Mutations in a minibinder directed against an Acidithiobacillus PAS fold-4 domain-containing protein

Target sequence: MWKYIFTKHTQQQFPLGEQLYALLEVFPDAFFFKDGAGRWQIINEPAKRLFHLEGIPWKGKTDMELAEVHPDFREIHEACIADDEKAWQAKQLIVVEEKMVREDGHQATYETRKLPLFNGNGEALRQIEWVGFTMQRSSCVPNRS

Starting binder sequence: SEKRFYRELLMELAEIQENYDKLKEEVEKNVKDPEELEEANDFLKTAKAFMDMMEESLERYLQ

This is the structural model for those sequences.
Amino acid sequence: MWKYIFTKHTQQQFPLGEQLYALLEVFPDAFFFKDGAGRWQIINEPAKRLFHLEGIPWKGKTDMELAEVHPDFREIHEACIADDEKAWQAKQLIVVEEKMVREDGHQATYETRKLPLFNGNGEALRQIEWVGFTMQRSSCVPNRS
Amino acid sequence: SEKRFYRELLMELAEIQENYDKLKEEVEKNVKDPEELEEANDFLKTAKAFMDMMEESLERYLQ
């Protein structure tokens, strides 16, 4: 869970992790936190809806492993692998267009931001990814209410 | 009312950012063990990036 990324003593005095997690849970955009090996660590409800993850054991899996347990989304996960690699190679925030299948069965193009983070030794630390629902120019975007 | 919701989230985020600043100062001042410092800095880097992306997203909704 979110609190596994925080040190024991800092978590007691400064509940920053709990605050960030609470905000993530109500946030309107899909957020994905992957570790340096591409394993899904933290996601929010919009992310779960975007990938239809109800009942799928996503935590700790790579996109390739998710493609195996959720084959309807194989092509989407394979595209994410390629786009994640672009972010690692760029070593900075990138913006890519990713195609997803909506709940109604139609394809939509989403603007995905991917930010690779590196530790003090220059090693891959995490990749933070964000997908907004506000990219659609002519479609009605569902209100959160 | 949607814009009010996003503004409320921005206000909540600002409070979290203040706590981030305090934690960062505490880590710089008091964490001496190299492994603990590395772990704390990795967390702080992740938290900062997350907050920055959230702020950008909310501001886009408000424009």
């Amino acid at each position: 869970m979110w609190k596994y990324i925080f040190t024991k003593h800092t978590q007691q005095q400064f509940p920053l992790g709990e605050q960030l997690y609470a905000l993530l849970e109500v946030f309107p955009d899909a957020f994905f936190f992957k570790d340096g090996a591409g394993r899904w660590q933290i996601i929010n409800e919009p992310a779960k809806r975007l990938f239809h993850l109800e009942g799928i054991p996503w935590k700790g899996k790579t996109d390739m492993e998710l493609a195996e347990v959720h084959p309807d989304f194989r092509e989407i996960h394979e595209a994410c692998i390629a786009d994640d690699e672009k972010a690692w190679q760029a070593k900075q925030l990138i913006v890519v267009e990713e195609k997803m299948v909506r709940e109604d069965g139609h394809q939509a193009t989403y603007e995905t931001r991917k930010l690779p983070l590196f530790n003090g030794n220059g090693e891959a630390l995490r990749q933070i990814e964000w997908v907004g629902f506000t990219m659609q120019r002519s479609s009605c975007v569902p209100n959160r209410s | 009312s949607e814009k009010r919701f996003y503004r409320e989230l921005l206000m909540e985020l600002a409070e979290i950012q203040e706590n981030y600043d305090k934690l960062k100062e505490e880590v710089e001042k008091n964490v001496k063990d190299p492994e603990e410092l590395e772990e704390a800095n990795d967390f702080l880097k992740t938290a900062k990036a997350f907050m920055d992306m959230m702020e950008e997203s909310l501001e886009r909704y408000l424009q």

The site was a largely hydrophobic surface formed by the target's helical Leu16, Leu20, Leu23 and Leu24, loop residue Phe27, and strand residues Phe31, Phe33 and Trp130, with Asp29, Glu111 and Arg113 at one edge. The 63-residue binder, the initial working design, met it with two helices. All structures and binding outcomes described here were computed, and none came from an assay.

Trial 1 introduced Thr46Ser in helix 2, where threonine packed against target Phe33 and Arg126 and hydrogen-bonded to the latter. The mutation was predicted to make no difference to binding. Serine lost the packing but kept the hydrogen bond, suggesting that the methyl group was dispensable.

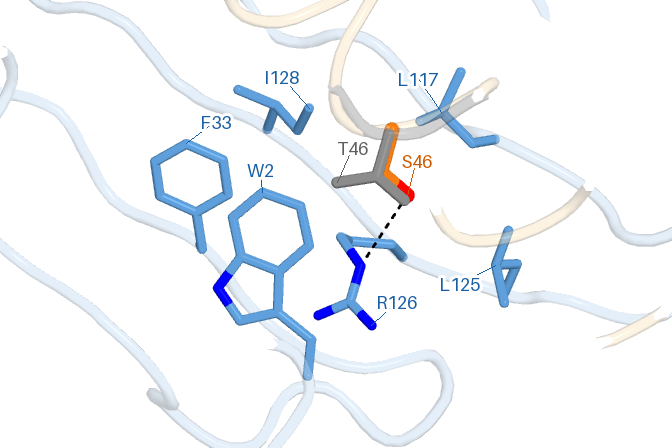
Thr46Ser near target Phe33 and Arg126, with the old side chain gray, the new one orange and target residues blue. Throughout, dashed lines are the polar contacts of just the one model drawn; some don't hold up in repeat predictions, and the text doesn't count them.

Trial 2 combined Leu9Glu/Glu56Lys. Leu9, in helix 1, touched target Leu23, and Glu56, in helix 2, formed a salt bridge with target Arg113. The modelled hold on the target loosened. Glu9 still met target Leu23, while Lys56 had no stable contact. Either a carboxylate against a hydrophobic residue or a positive charge near arginine could have been responsible.

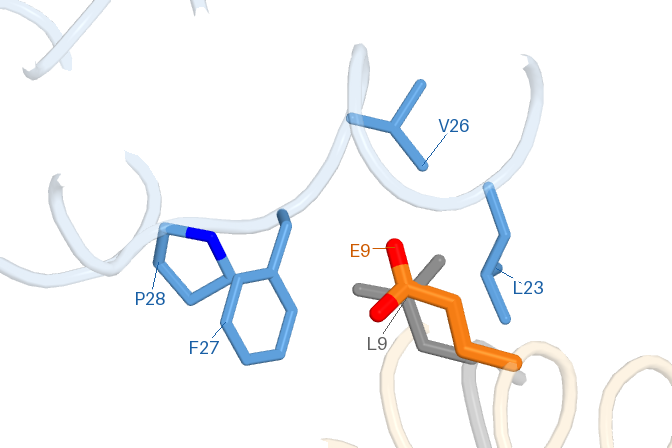
Leu9Glu beside target Leu23, Val26 and Phe27.

In trial 3, Ala47Lys replaced a helix 2 residue that only grazed target Leu16 and Leu20. The calculations predicted weaker binding. Lysine packed against both leucines and hydrogen-bonded to target Tyr21, but binder Phe43 lost target Leu16. A long, charged side chain probably crowded this hydrophobic patch.

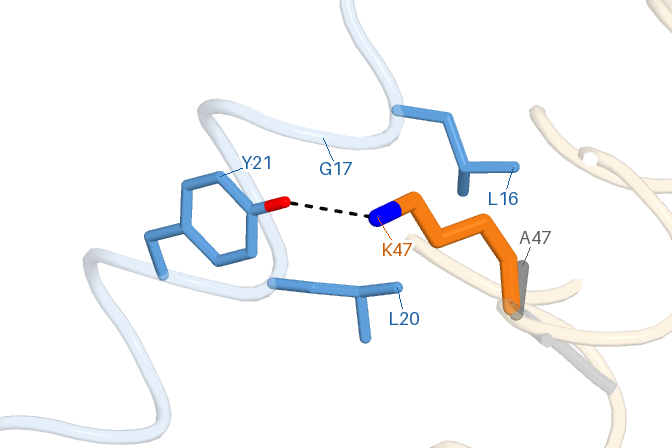
Ala47Lys among target Leu16, Leu20 and Tyr21.

Trial 4, Glu2Phe/Val27Leu, altered two helix 1 residues without persistent target contacts. Predicted target engagement was comparable to that of the working design. Phe2 stayed clear of the target and Leu27 merely brushed target His9, so the added hydrophobic surface apparently found little to bury.

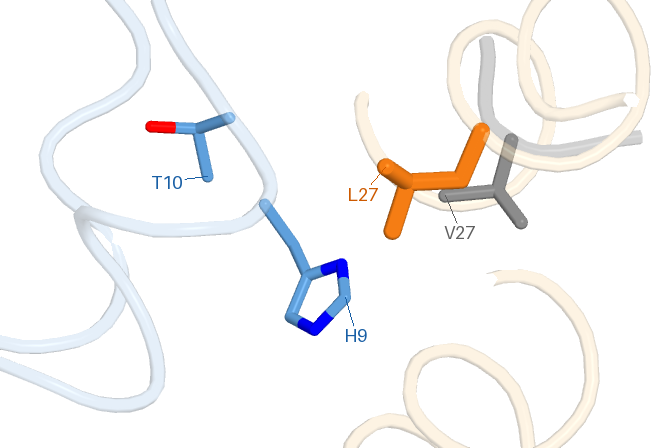
Val27Leu near target His9 and Thr10.

Trial 5 made Ile16Thr in helix 1, where isoleucine lay against target Gln19, Leu20 and Leu23. For computed binding the mutation was beneficial, and this variant became the working design. Threonine retained all three neighbors, binder Asn19 gained packing against target Gln19, and binder Leu9 and Leu13 eased away from target Leu23. A smaller, more polar residue may have let the helix settle beside the glutamine, although the contacts gave no clear explanation.

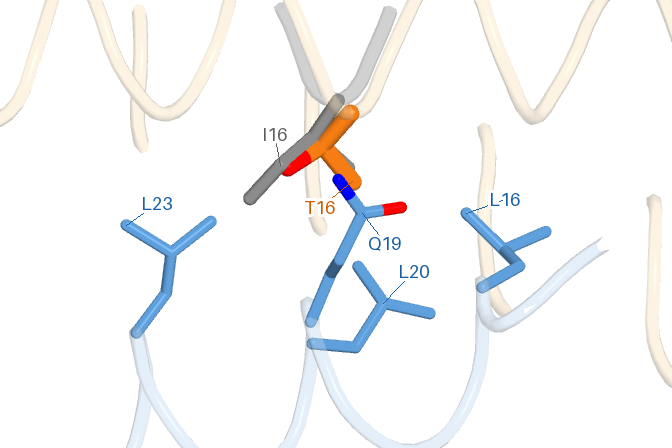
Ile16Thr facing target Gln19, Leu20 and Leu23.

Trial 6 paired Lys22Val/Ser57Lys. Lys22, in helix 1, rested on target Phe14; Ser57, in helix 2, packed against target Phe27 and Trp130 and hydrogen-bonded to target Asp29. The pair was expected to make binding weaker. Val22 kept its contact, and Lys57 formed a salt bridge with target Asp29 but left Trp130. Binder Met53 and Met54 lost target Phe31, and Glu56 lost its salt bridge. Lysine may have wedged helix 2 away, though its effect was not isolated.

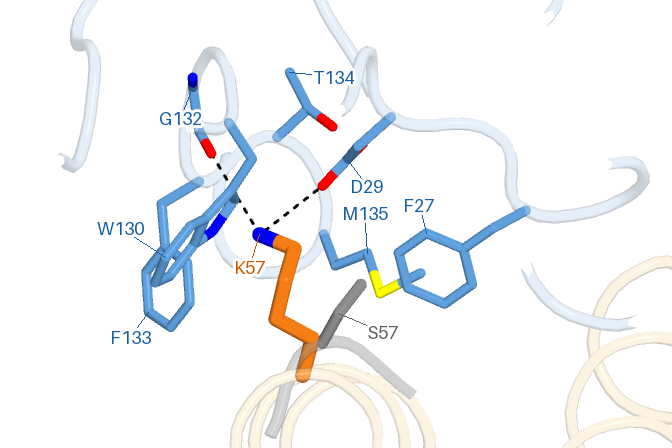
Ser57Lys among target Phe27, Asp29 and Trp130.

Trial 7 introduced Ala40Arg/Tyr61Lys in helix 2. Ala40 touched target Phe6, while Tyr61 packed against target Pro28 and Asp29 and hydrogen-bonded to the aspartate. The predicted hold tightened, and both mutations entered the working design. Arg40 lay against target His9 and hydrogen-bonded to its backbone. Lys61 packed against target Pro28 and Phe133 and formed a salt bridge with Asp29, plausibly a better match for the carboxylate. This trial alone could not apportion the gain.

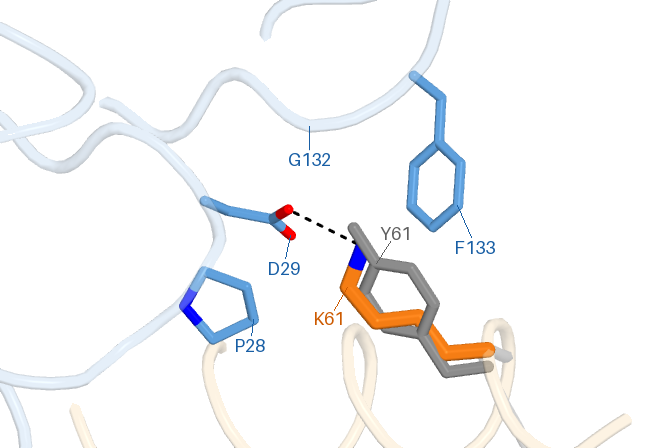
Tyr61Lys beside target Pro28, Asp29 and Phe133.

Trial 8 was Glu12Gln/Arg60Asn. Glu12, in helix 1, scarcely reached target Leu23; Arg60, in helix 2, formed a salt bridge with target Glu111 and touched Phe133, but lay near the target's like-charged Arg113. Binding was predicted to be essentially unchanged, and the pair was not kept. Gln12 packed against target Leu23, and Asn60 only skimmed target Trp130. Relief of repulsion may have offset the lost salt bridge.

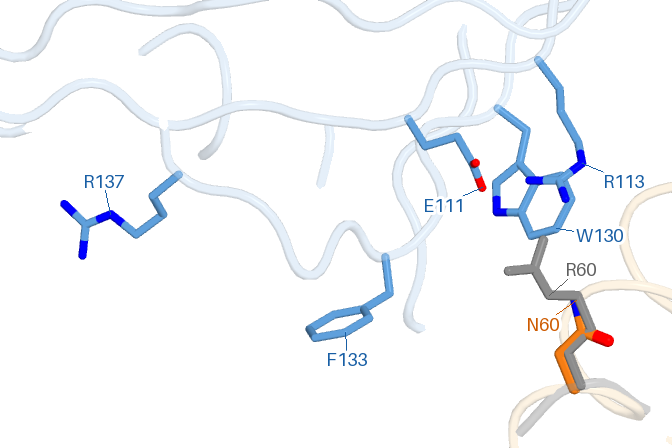
Arg60Asn near target Glu111, Arg113 and Trp130.

In trial 9, Glu39Gln/Ser57Trp replaced a helix 2 glutamate paired with target Lys8 and the serine lying among target Phe27, Asp29 and Trp130. Modelled engagement fell far below that of the working design. Gln39 had no lasting contact. Trp57 kept the serine's partners and added target Pro28, but binder Tyr6 lost Pro28 and Met54 lost target Phe31. As with lysine, bulk at position 57 probably displaced neighboring residues, although the second mutation could have contributed.

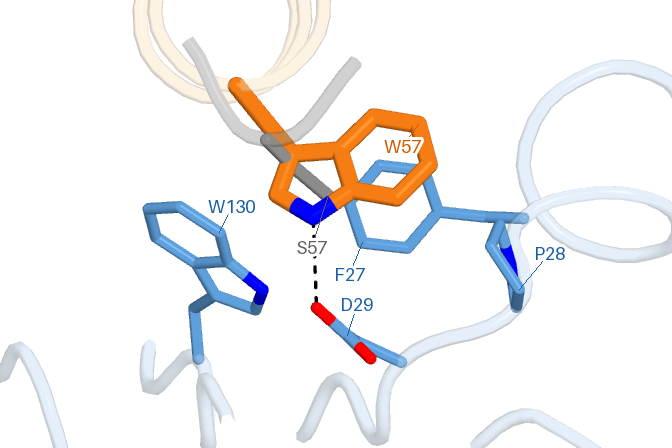
Ser57Trp among target Phe27, Pro28, Asp29 and Trp130.

Trial 10 made Arg40Ala/Lys45Ile in helix 2, at residues hydrogen-bonded to the backbones of target His9 and Phe118, respectively. The pair was neutral for predicted binding and was set aside. Ala40 made no regular contact, while Ile45 packed against target Leu117 and Leu125. Either the hydrogen bonds were worth little or the new packing compensated for them.

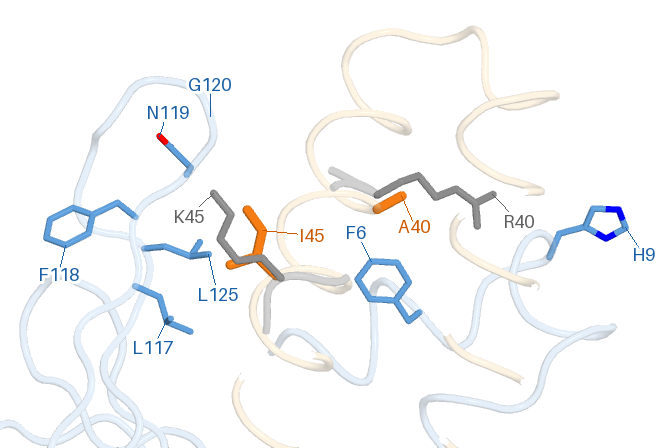
Arg40Ala/Lys45Ile with target His9, Leu117, Phe118 and Leu125.

Trial 11 introduced Leu9Tyr, where leucine now packed against target Phe27. The mutation was expected to make binding weaker. Tyrosine touched target Leu23, Val26 and Phe27 and hydrogen-bonded to the Leu23 backbone, yet binder Tyr6, Met53 and Glu56 lost packing against target Pro28, Trp130 and Arg113, respectively. The larger ring seemed to gain local contacts at the expense of the overall fit.

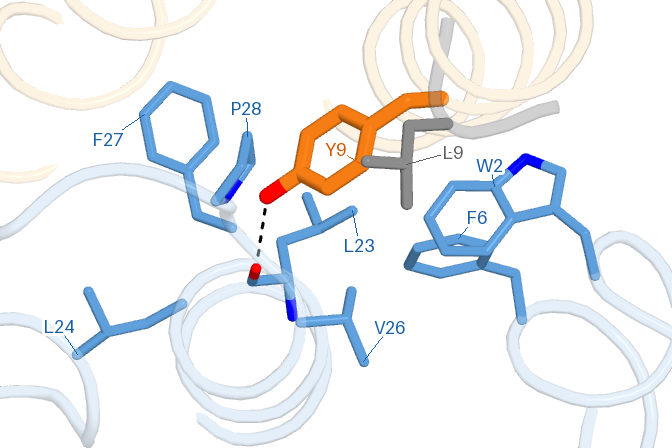
Leu9Tyr against target Leu23, Val26 and Phe27.

Trial 12 made Arg40Ala alone, at the arginine bonded to target His9. The computed hold was about the same, and Arg40 stayed in the working design. Alanine packed against target Phe6 instead. This implied that Tyr61Lys had supplied most of the gain in trial 7, and that Lys45Ile was itself roughly neutral.

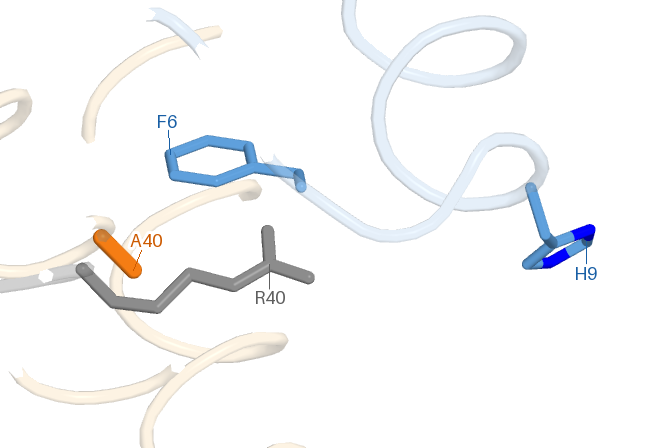
Arg40Ala near target Phe6 and His9.

Trial 13 combined Leu13Phe/Met51Lys. Leu13, in helix 1, lightly touched target Leu23, and Met51, in helix 2, packed against target Leu20. The calculations predicted much weaker binding. Phe13 pressed against target Leu20, Leu23 and Phe27, Lys51 held no contact, and binder Thr16 lost target Leu23. Crowding by the ring, a charge replacing hydrophobic packing, or both could account for the decline.

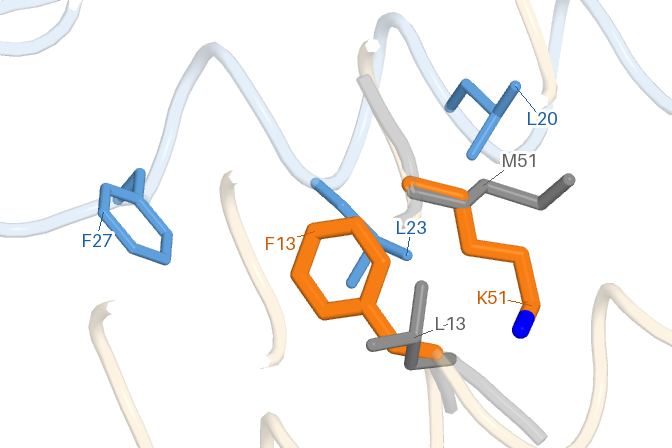
Leu13Phe/Met51Lys beside target Leu20, Leu23 and Phe27.

In trial 14, Glu39Ile replaced the partner of target Lys8. Predicted engagement matched that of the working design. Isoleucine made no sustained contact, so the salt bridge appeared expendable, which pointed further toward Ser57Trp as the liability in trial 9.

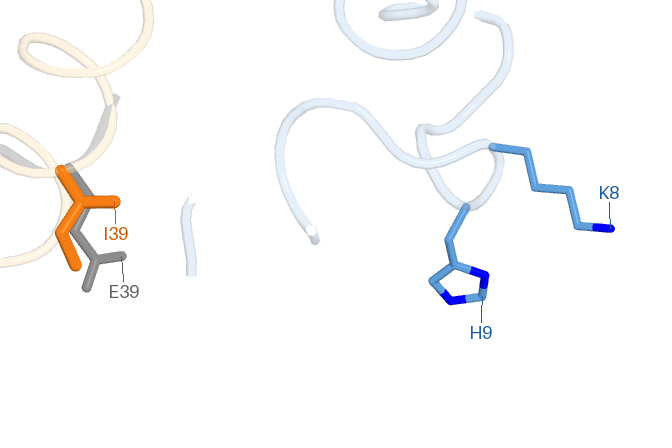
Glu39Ile near target Lys8 and His9.

Trial 15 made Arg60Lys, at the residue contacting target Glu111 and Phe133 close to Arg113. The mutation was neutral for modelled binding. Lysine lost the salt bridge while remaining against target Phe133 and near Arg113. Because the repulsion presumably persisted, the simplest reading for both lysine and asparagine was that this salt bridge contributed little.

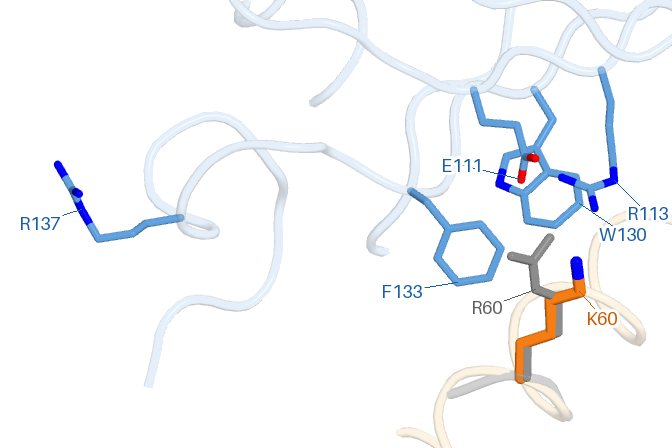
Arg60Lys near target Glu111, Arg113 and Phe133.

Trial 16 introduced Glu56Leu, where glutamate packed against target Arg113 and Trp130 and paired with the arginine's charge. The mutation was predicted to make no difference. Leucine preserved both packing contacts, suggesting that these mattered more than the salt bridge; lysine in trial 2 had made neither.

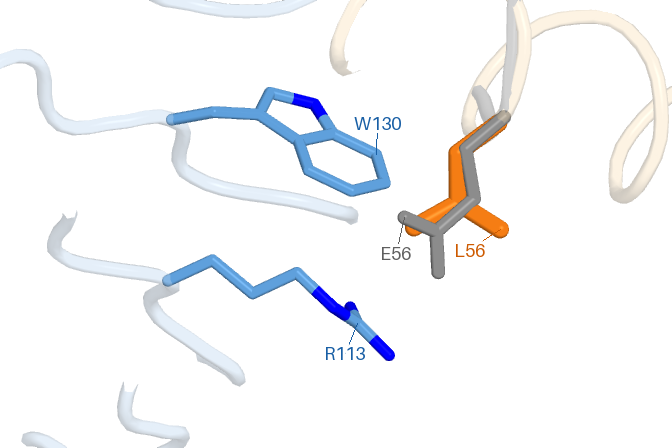
Glu56Leu against target Arg113 and Trp130.

The best design was therefore that of trial 7, carrying Ile16Thr/Ala40Arg/Tyr61Lys. It was predicted to bind far better than the starting binder, with a confidently modelled interface.

Final binder sequence: SEKRFYRELLMELAETQENYDKLKEEVEKNVKDPEELEERNDFLKTAKAFMDMMEESLERKLQ

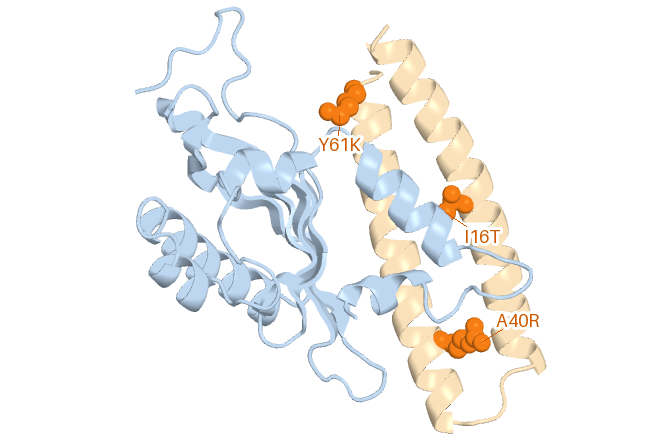
The final complex, with the target pale blue, the binder pale orange and side chains differing from the start as orange spheres.

Overall, the predictions favored a binder whose helix 2 covered the target's hydrophobic surface with Phe43, Phe50, Met51, Met53, Met54 and Leu58, while Tyr20 and Leu23 of helix 1 covered target Leu16. Most of these were never mutated, so their importance was inferred from contacts. The preferred choices were threonine at binder position 16, beside target Gln19, and lysine at 61, opposite target Asp29. The models also favored keeping leucine at 9, alanine at 47 and, on evidence from paired mutations, a small hydrogen-bonding serine at 57. Binder positions 39, 40, 45, 46, 56 and 60 tolerated substitutions, including the loss of individual salt bridges. The changes to avoid were added bulk or charge against the hydrophobic surface, at binder positions 9 and 47 and probably 13, 51 and 57, and possibly a positive charge at 56, facing target Arg113.